This site on an aspartyl protease from Eubacteriales posed a mixed chemical problem: it combined a strand edge offering backbone hydrogen bonds, nonpolar side chains that could be shielded from water, and nearby acidic groups.

Target sequence: MRITCRDGLLFISLEVSYQGGKKTVDNVVINTGASRTVISPDAVAEIGIKYGPGDRIVGAYGIGGQQYAFEKQVEGIRFGPFRVGACNVDFGLIDPEGNINGLLGLDLLMQAGVVIDLKNLLFYEGL

Starting minibinder, 90 residues: MKLTLGEGVVRASSPKGRLEIYLYRDDDGNIVLEIDVYATEDATEPYPNRFTYSPDDDPEEVAEHLARILRKYIKMFLQLDEDVDIELEN

A model of the two together, with the target as the first chain:
């Protein structure tokens, strides 16, 4: 899978599956420095991902410092050759200007077993 | 909604939750927007969200950015589309 390098950041797209809907989320930053994956709620609102008063609220590090996000279980995440089944993902404010729609963290990167090839800007499965 | 620097806490609510919002200068002169999210009606402890801007930043640009942030929090946690105006002068 090809990575786009822009403004000193590594971007990919991922697909979220939720309640029978699917949404491709563009402008997701690969963030090996984050333990948790976070997606902007605006990017997935059309497939029904919204805060509900029973949802777990979790701590997150966002632009501007300490913030809190809500957590939902999604039916799947797909990026490049990788597919992750049902998993918990955090949803919160990442970029108020809307240029970044997600931060792909170690939780999904390690579960998928990815190799990030920075020389070639490629994203592939480990041997 | 109109939020003025230093006016004290502003409260917003919906059936989905409650926010307490503070816009103030800290001891270093930074402009701070704090948004306390209360997940249930009975909650006594907030989930605080803080955004800090240097006193040297352009106040018109800061006001626009803070308004955008607050509109997104109101939409996210209250599920309301609220117009927000931020006033940093006076």
């Amino acid at each position: 899978m090809r990575i786009t390098c822009r403004d000193g950041l590594l971007f990919i797209s991922l697909e979220v599956s939720y309640q029978g809907g699917k949404k491709t989320v563009d402008n997701v930053v690969i963030n090996t420095g984050a333990s948790r994956t976070v997606i902007s709620p605006d990017a997935v609102a059309e497939i029904g991902i919204k805060y509900g008063p029973g949802d777990r609220i979790v701590g997150a590090y966002g632009i501007g410092g300490q913030q809190y996000a809500f957590e939902k279980q999604v039916e799947g995440i797909r990026f490049g050759p990788f597919r992750v089944g049902a998993c918990n993902v955090d949803f919160g404010l990442i970029d108020p200007e809307g240029n970044i729609n997600g931060l792909l963290g170690l939780d999904l990167l390690m579960q998928a077993g990815v190799v990030i090839d920075l020389k070639n800007l490629l994203f592939y499965e480990g041997l | 909604m109109k939020l003025t620097l230093g006016e004290g806490v502003v409260r917003a609510s919906s059936p989905k939750g409650r926010l307490e919002i503070y816009l103030y200068r800290d001891d270093d002169g930074n402009i701070v927007l704090e948004i306390d999210v209360y997940a249930t009606e009975d909650a006594t402890e907030p989930y605080p969200n803080r955004f800090t801007y240097s006193p040297d930043d352009d106040p018109e640009e800061v006001a626009e950015h803070l308004a955008r942030i607050l509109r997104k929090y109101i939409k996210m946690f209250l599920q309301l589309d609220e117009d927000v105006d931020i006033e940093l002068e006076n």

The binder's fifth strand ran along target Gln66 to Tyr68, while its first helix lay across target Pro96, Leu93, Asp42 and Tyr51. All structures and effects on binding described here were computed, not measured.

## H65Y

H65Y on the target: a large predicted improvement over the start. In the binder's helix, His65 had contacted only target Pro96, whereas tyrosine also reached Glu97. Binder Arg68 gained contact with Glu97 too, and binder Asn49 with target Tyr68. The longer aromatic side chain probably covered this target loop more fully. The variant became the baseline.

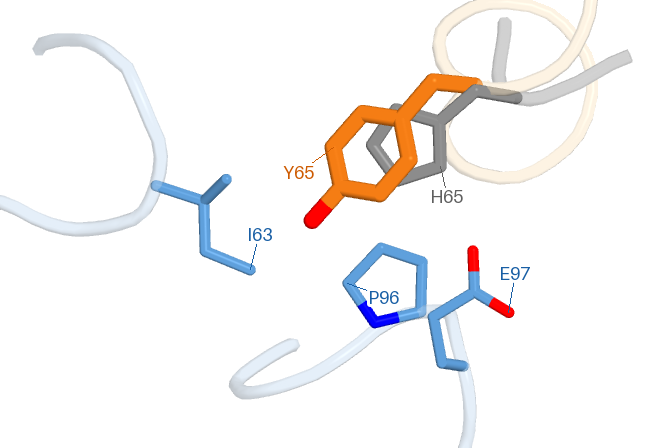
H65Y, with the old side chain gray, the new one orange, and target Ile63, Pro96 and Glu97 blue. Throughout, dashed lines are the polar contacts of just the one model drawn; a bond that most other predictions lack is treated as absent in the text.

## Y73K

The predicted affinity of the Y73K variant came out far behind the baseline. Tyr73, in the binder's helix, had rested against target Leu93 and hydrogen-bonded to Gln67. The variant could not be placed reliably, but a charge beside nonpolar Leu93 was a plausible cost.

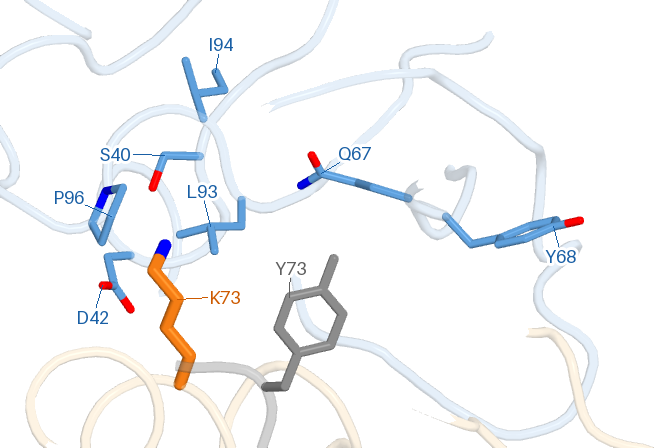
Y73K laid onto the earlier design's pose, near target Gln67, Leu93 and Pro96.

## V37I

V37I left the binder's modelled hold about as it was. On the binder's fourth strand, valine had grazed target Ile57, and isoleucine also brushed Tyr68. Binder Phe77 gained contacts with target Ile57 and Phe70, while binder Ala39 lost a backbone hydrogen bond to target Tyr51. These changes may have cancelled, and Val37 stayed.

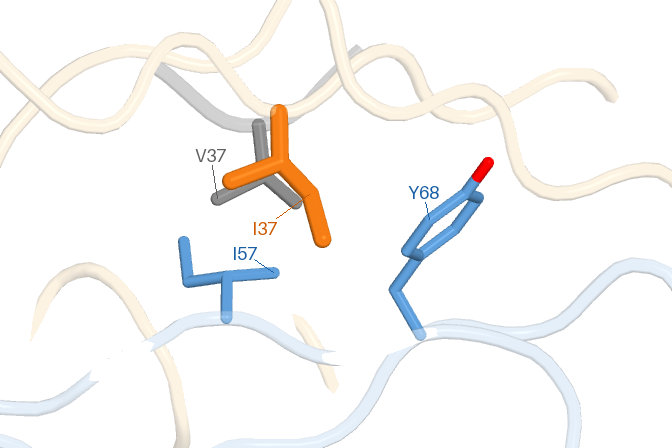
V37I with target Ile57 and Tyr68.

## P48G

P48G on the target: a large predicted impairment. Pro48, on the binder's fifth strand, had leaned on the ring of target Tyr68, and glycine yielded no dependable model of the complex. Removing proline's ring probably cost both a nonpolar contact and backbone rigidity.

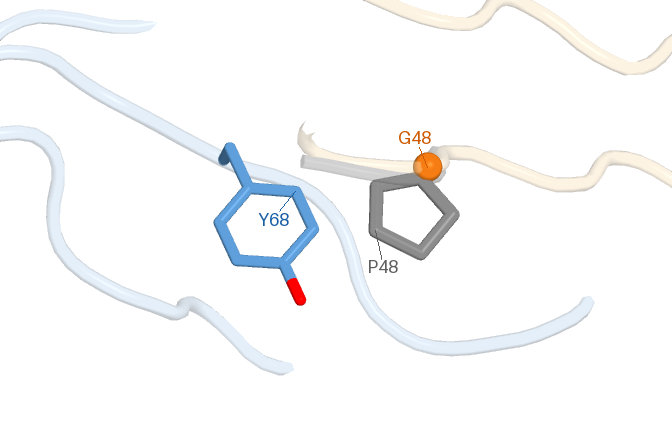
P48G beside target Tyr68.

## I69Y

Set against the baseline, the computed affinity of I69Y fell far behind. Ile69 of the binder's helix had sat against target Leu93 and Pro96. No trustworthy arrangement emerged with tyrosine, whose long, polar-tipped ring may not have fitted there.

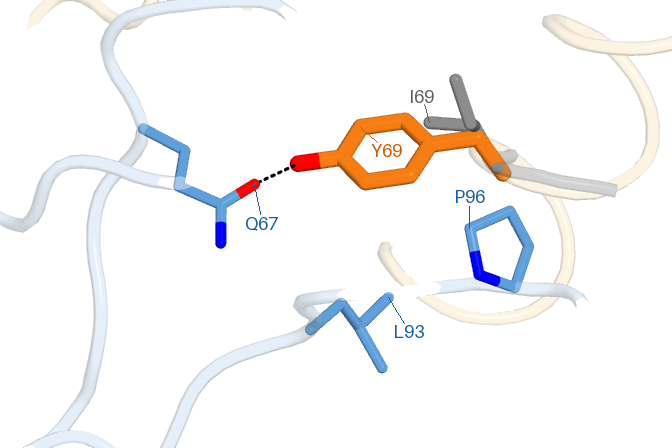
I69Y with target Gln67, Leu93 and Pro96.

## Y73R

Y73R left the predicted hold much looser than the baseline's, and the binder's placement uncertain. Arginine could in principle have replaced tyrosine's hydrogen bond to target Gln67, but like lysine it probably brought too much polarity to the surface of target Leu93.

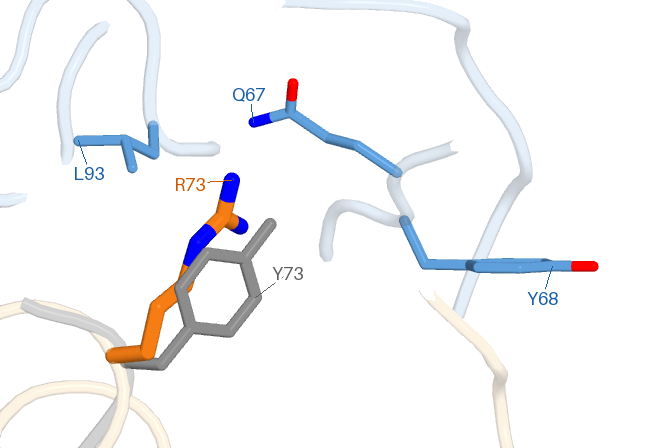
Y73R laid onto the earlier design's pose, with target Gln67, Tyr68 and Leu93.

## R68Y

R68Y on the target: a large expected loss of binding. Arg68, in the binder's helix, had lain along target Pro96 and Glu97 and formed a salt bridge with the latter. Neutral tyrosine could not supply that charge pair, a possible cause, although the variant's contacts could not be established.

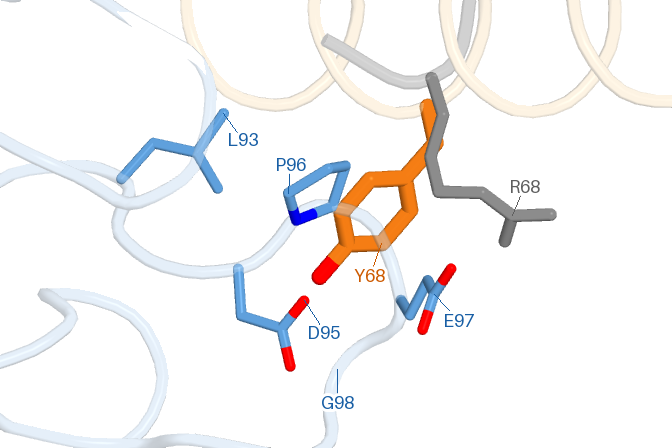
R68Y near target Asp95, Pro96 and Glu97.

## I69A

The modelled affinity of the I69A variant came out far below the baseline, with no convincing bound structure. Alanine's methyl group was presumably too short to cover target Leu93 and Pro96 as isoleucine had.

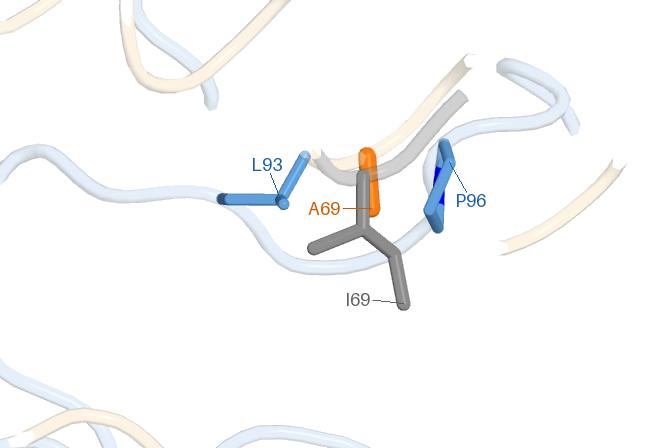
I69A with target Leu93 and Pro96.

## I69L

I69L loosened the predicted hold relative to the baseline. Leucine still met target Leu93 and Pro96, but binder Tyr65 lost contact with target Glu97. Since leucine and isoleucine differ only in branching, shape appeared to matter alongside hydrophobicity. Ile69 was retained.

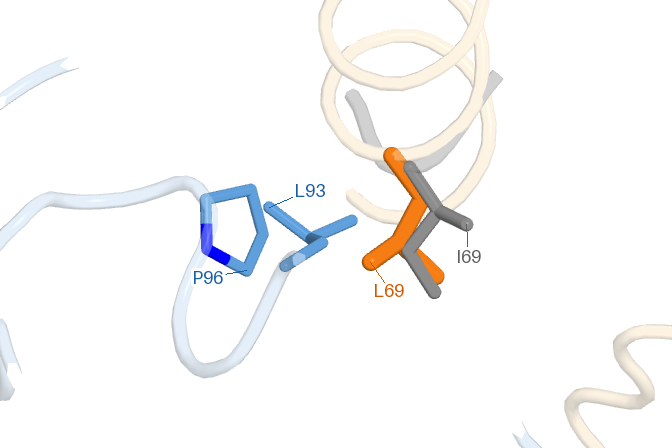
I69L against target Leu93 and Pro96.

## P48I

P48I on the target: a predicted impairment. Where proline had sat against target Tyr68, isoleucine only skimmed it and Gln66. Neighbouring binder Asn49 also lost its packing against target Gln67 and Tyr68. As with glycine, the result suggested that proline's constrained shape helped seat this strand.

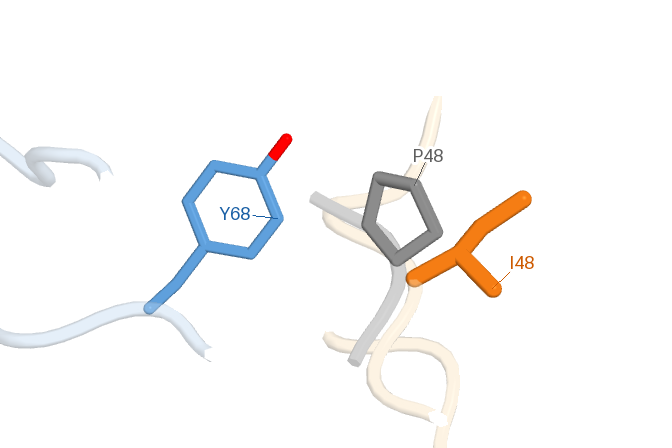
P48I beside target Tyr68.

## T52A

The computed affinity of T52A came out about even with the baseline. Thr52, on the binder's fifth strand, had made only glancing contact with target Gly64, and alanine made no lasting contact. The threonine side chain seemed to contribute little, and the substitution was not adopted.

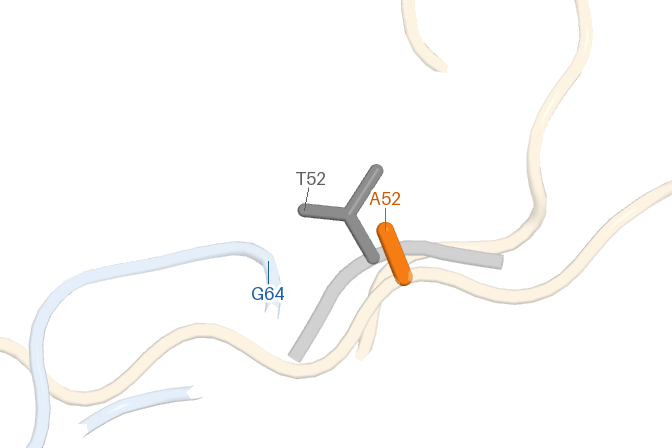
T52A near target Gly64.

## F77W

F77W left the predicted hold tighter than the baseline's. Near the end of the binder's helix, Phe77 had contacted target Tyr51, and tryptophan added Ile57, Ala69 and Phe70. The larger ring probably filled this nonpolar patch better, outweighing binder Asn49's lost packing against target Tyr68. H65Y+F77W became the baseline.

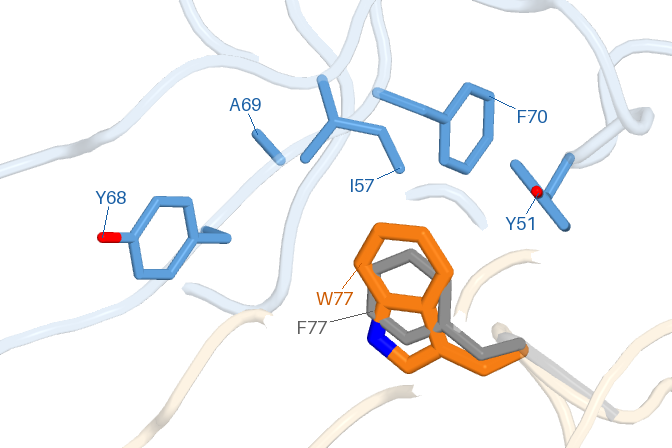
F77W among target Tyr51, Ile57, Tyr68, Ala69 and Phe70.

## M76Q

M76Q on the target: a predicted improvement. Met76 of the binder's helix had touched target Pro41, Phe70 and Gly92. Glutamine kept only Pro41, while binder Trp77 gained target Tyr68. The contacts did not clearly explain the gain, though glutamine may have let the tryptophan settle better. H65Y+M76Q+F77W became the baseline.

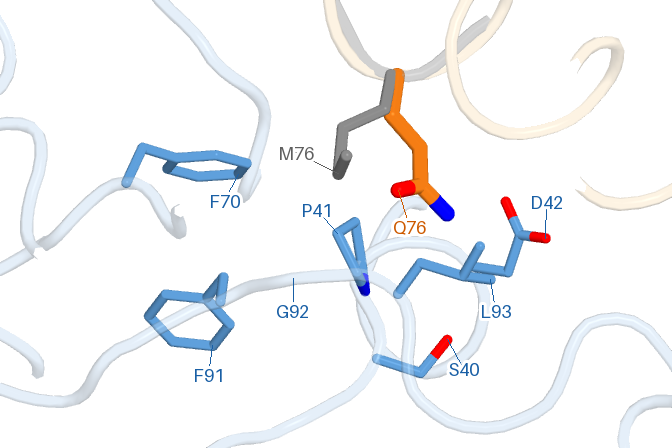
M76Q with target Pro41, Phe70 and Gly92.

## I69A on the updated baseline

The predicted affinity of I69A again came out far behind. This time alanine was seen to keep target Pro96 but lose Leu93. Binder Trp77 also lost target Tyr68 and Phe70, and binder Gln79 lost target Lys50, suggesting that isoleucine helped position the whole helix.

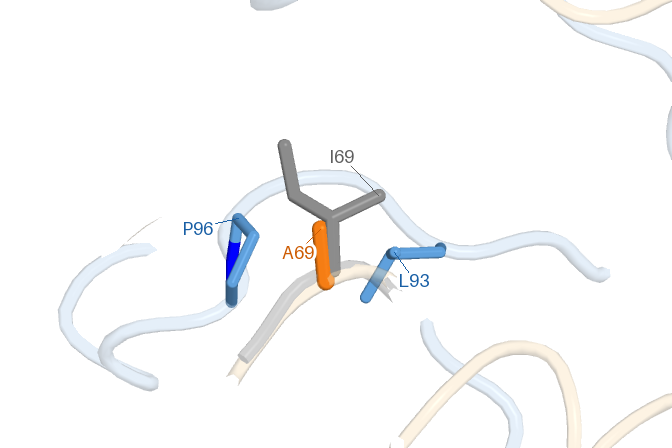
I69A beside target Leu93 and Pro96.

## Y65L

Y65L left the modelled hold much looser than the baseline's. Like tyrosine, leucine reached target Pro96 and Glu97, but binder Arg68 lost its packing against Glu97, and binder Trp77 against target Tyr68. Reaching the loop was apparently not enough, and tyrosine's broad, flat ring may have seated the helix better than leucine or histidine.

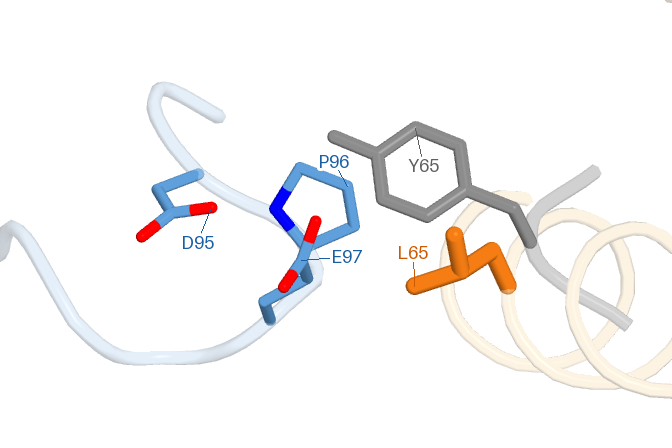
Y65L with target Asp95, Pro96 and Glu97.

## K75L

K75L on the target: a large predicted impairment. Lys75 of the binder's helix had formed a salt bridge with target Asp42, whereas leucine found no consistent partner. Losing that charge pair was the likely cause.

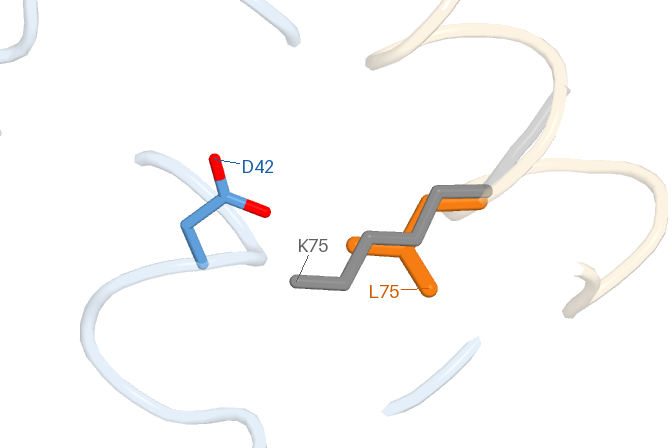
K75L near target Asp42.

## K75R

The expected affinity of the K75R variant came out behind the baseline. Arginine preserved the salt bridge to target Asp42, so the contacts did not explain the loss. Its broader charged group may have fitted less well than lysine's compact one.

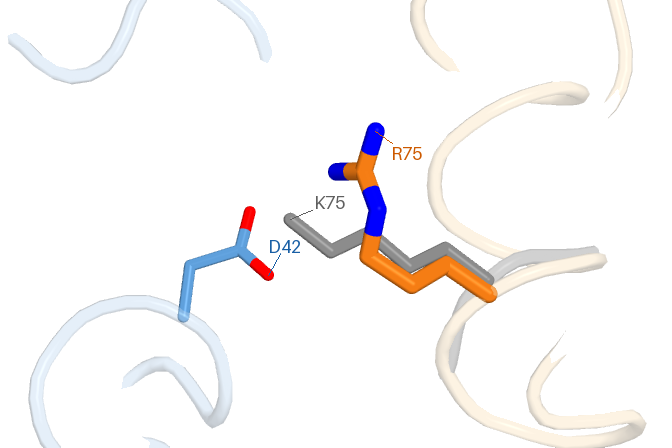
K75R beside target Asp42.

## Y73M

Y73M left the computed hold about as it was. Methionine gave up the hydrogen bond to target Gln67 but stayed against Leu93, and binder Gln76 gained target Gly92. Together with the lysine and arginine variants, this suggested that uncharged cover for Leu93 mattered more than the hydrogen bond. Tyr73 stayed.

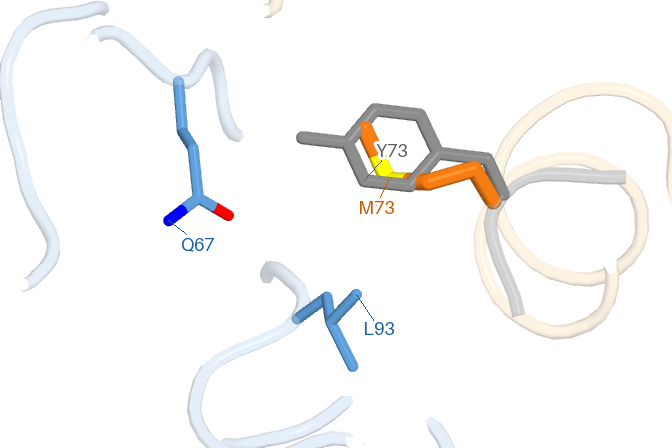
Y73M with target Gln67 and Leu93.

## What the predictions favored

The best design was H65Y+M76Q+F77W, with a confidently modelled interface and far better predicted binding than the start.

Final sequence: MKLTLGEGVVRASSPKGRLEIYLYRDDDGNIVLEIDVYATEDATEPYPNRFTYSPDDDPEEVAEYLARILRKYIKQWLQLDEDVDIELEN

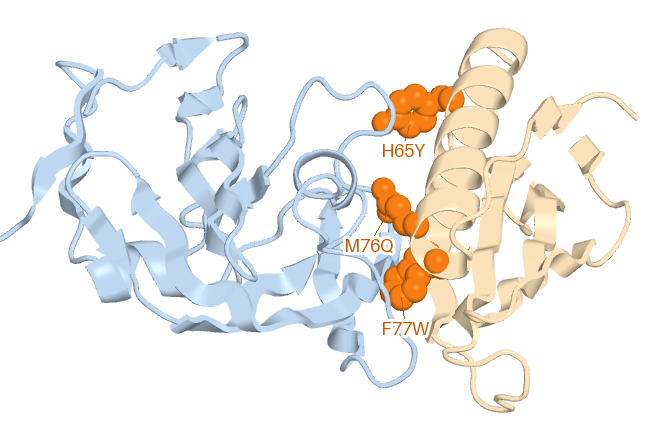
The final complex, with the target pale blue, the binder pale orange and the substituted side chains as orange spheres.

The predictions favored a binder helix with large aromatics at both ends of its contact face: Tyr65 against target Pro96 and Glu97, and Trp77 in the patch around target Tyr51, Ile57 and Phe70. Between them, binder position 69 preferred isoleucine over smaller, larger or differently branched side chains for covering target Leu93 and Pro96. Position 73 accepted tyrosine or methionine, and at 76 glutamine outperformed methionine despite touching less of the target.

The target's acids were best met by positive binder residues, with Arg68 opposite Glu97 and lysine, rather than arginine, at 75 opposite Asp42. Binder Lys72 also paired with Asp42 but was never varied. On the binder's fifth strand, proline was favored at 48, next to untested Asn49 and Arg50, which hydrogen-bonded to the target's backbone. Conservative substitutions at binder positions 37 and 52 made little difference.

The predictions argued most strongly against putting positive charge at binder position 73, removing it from 68 or 75, resizing Ile69, or using leucine at 65 or glycine at 48.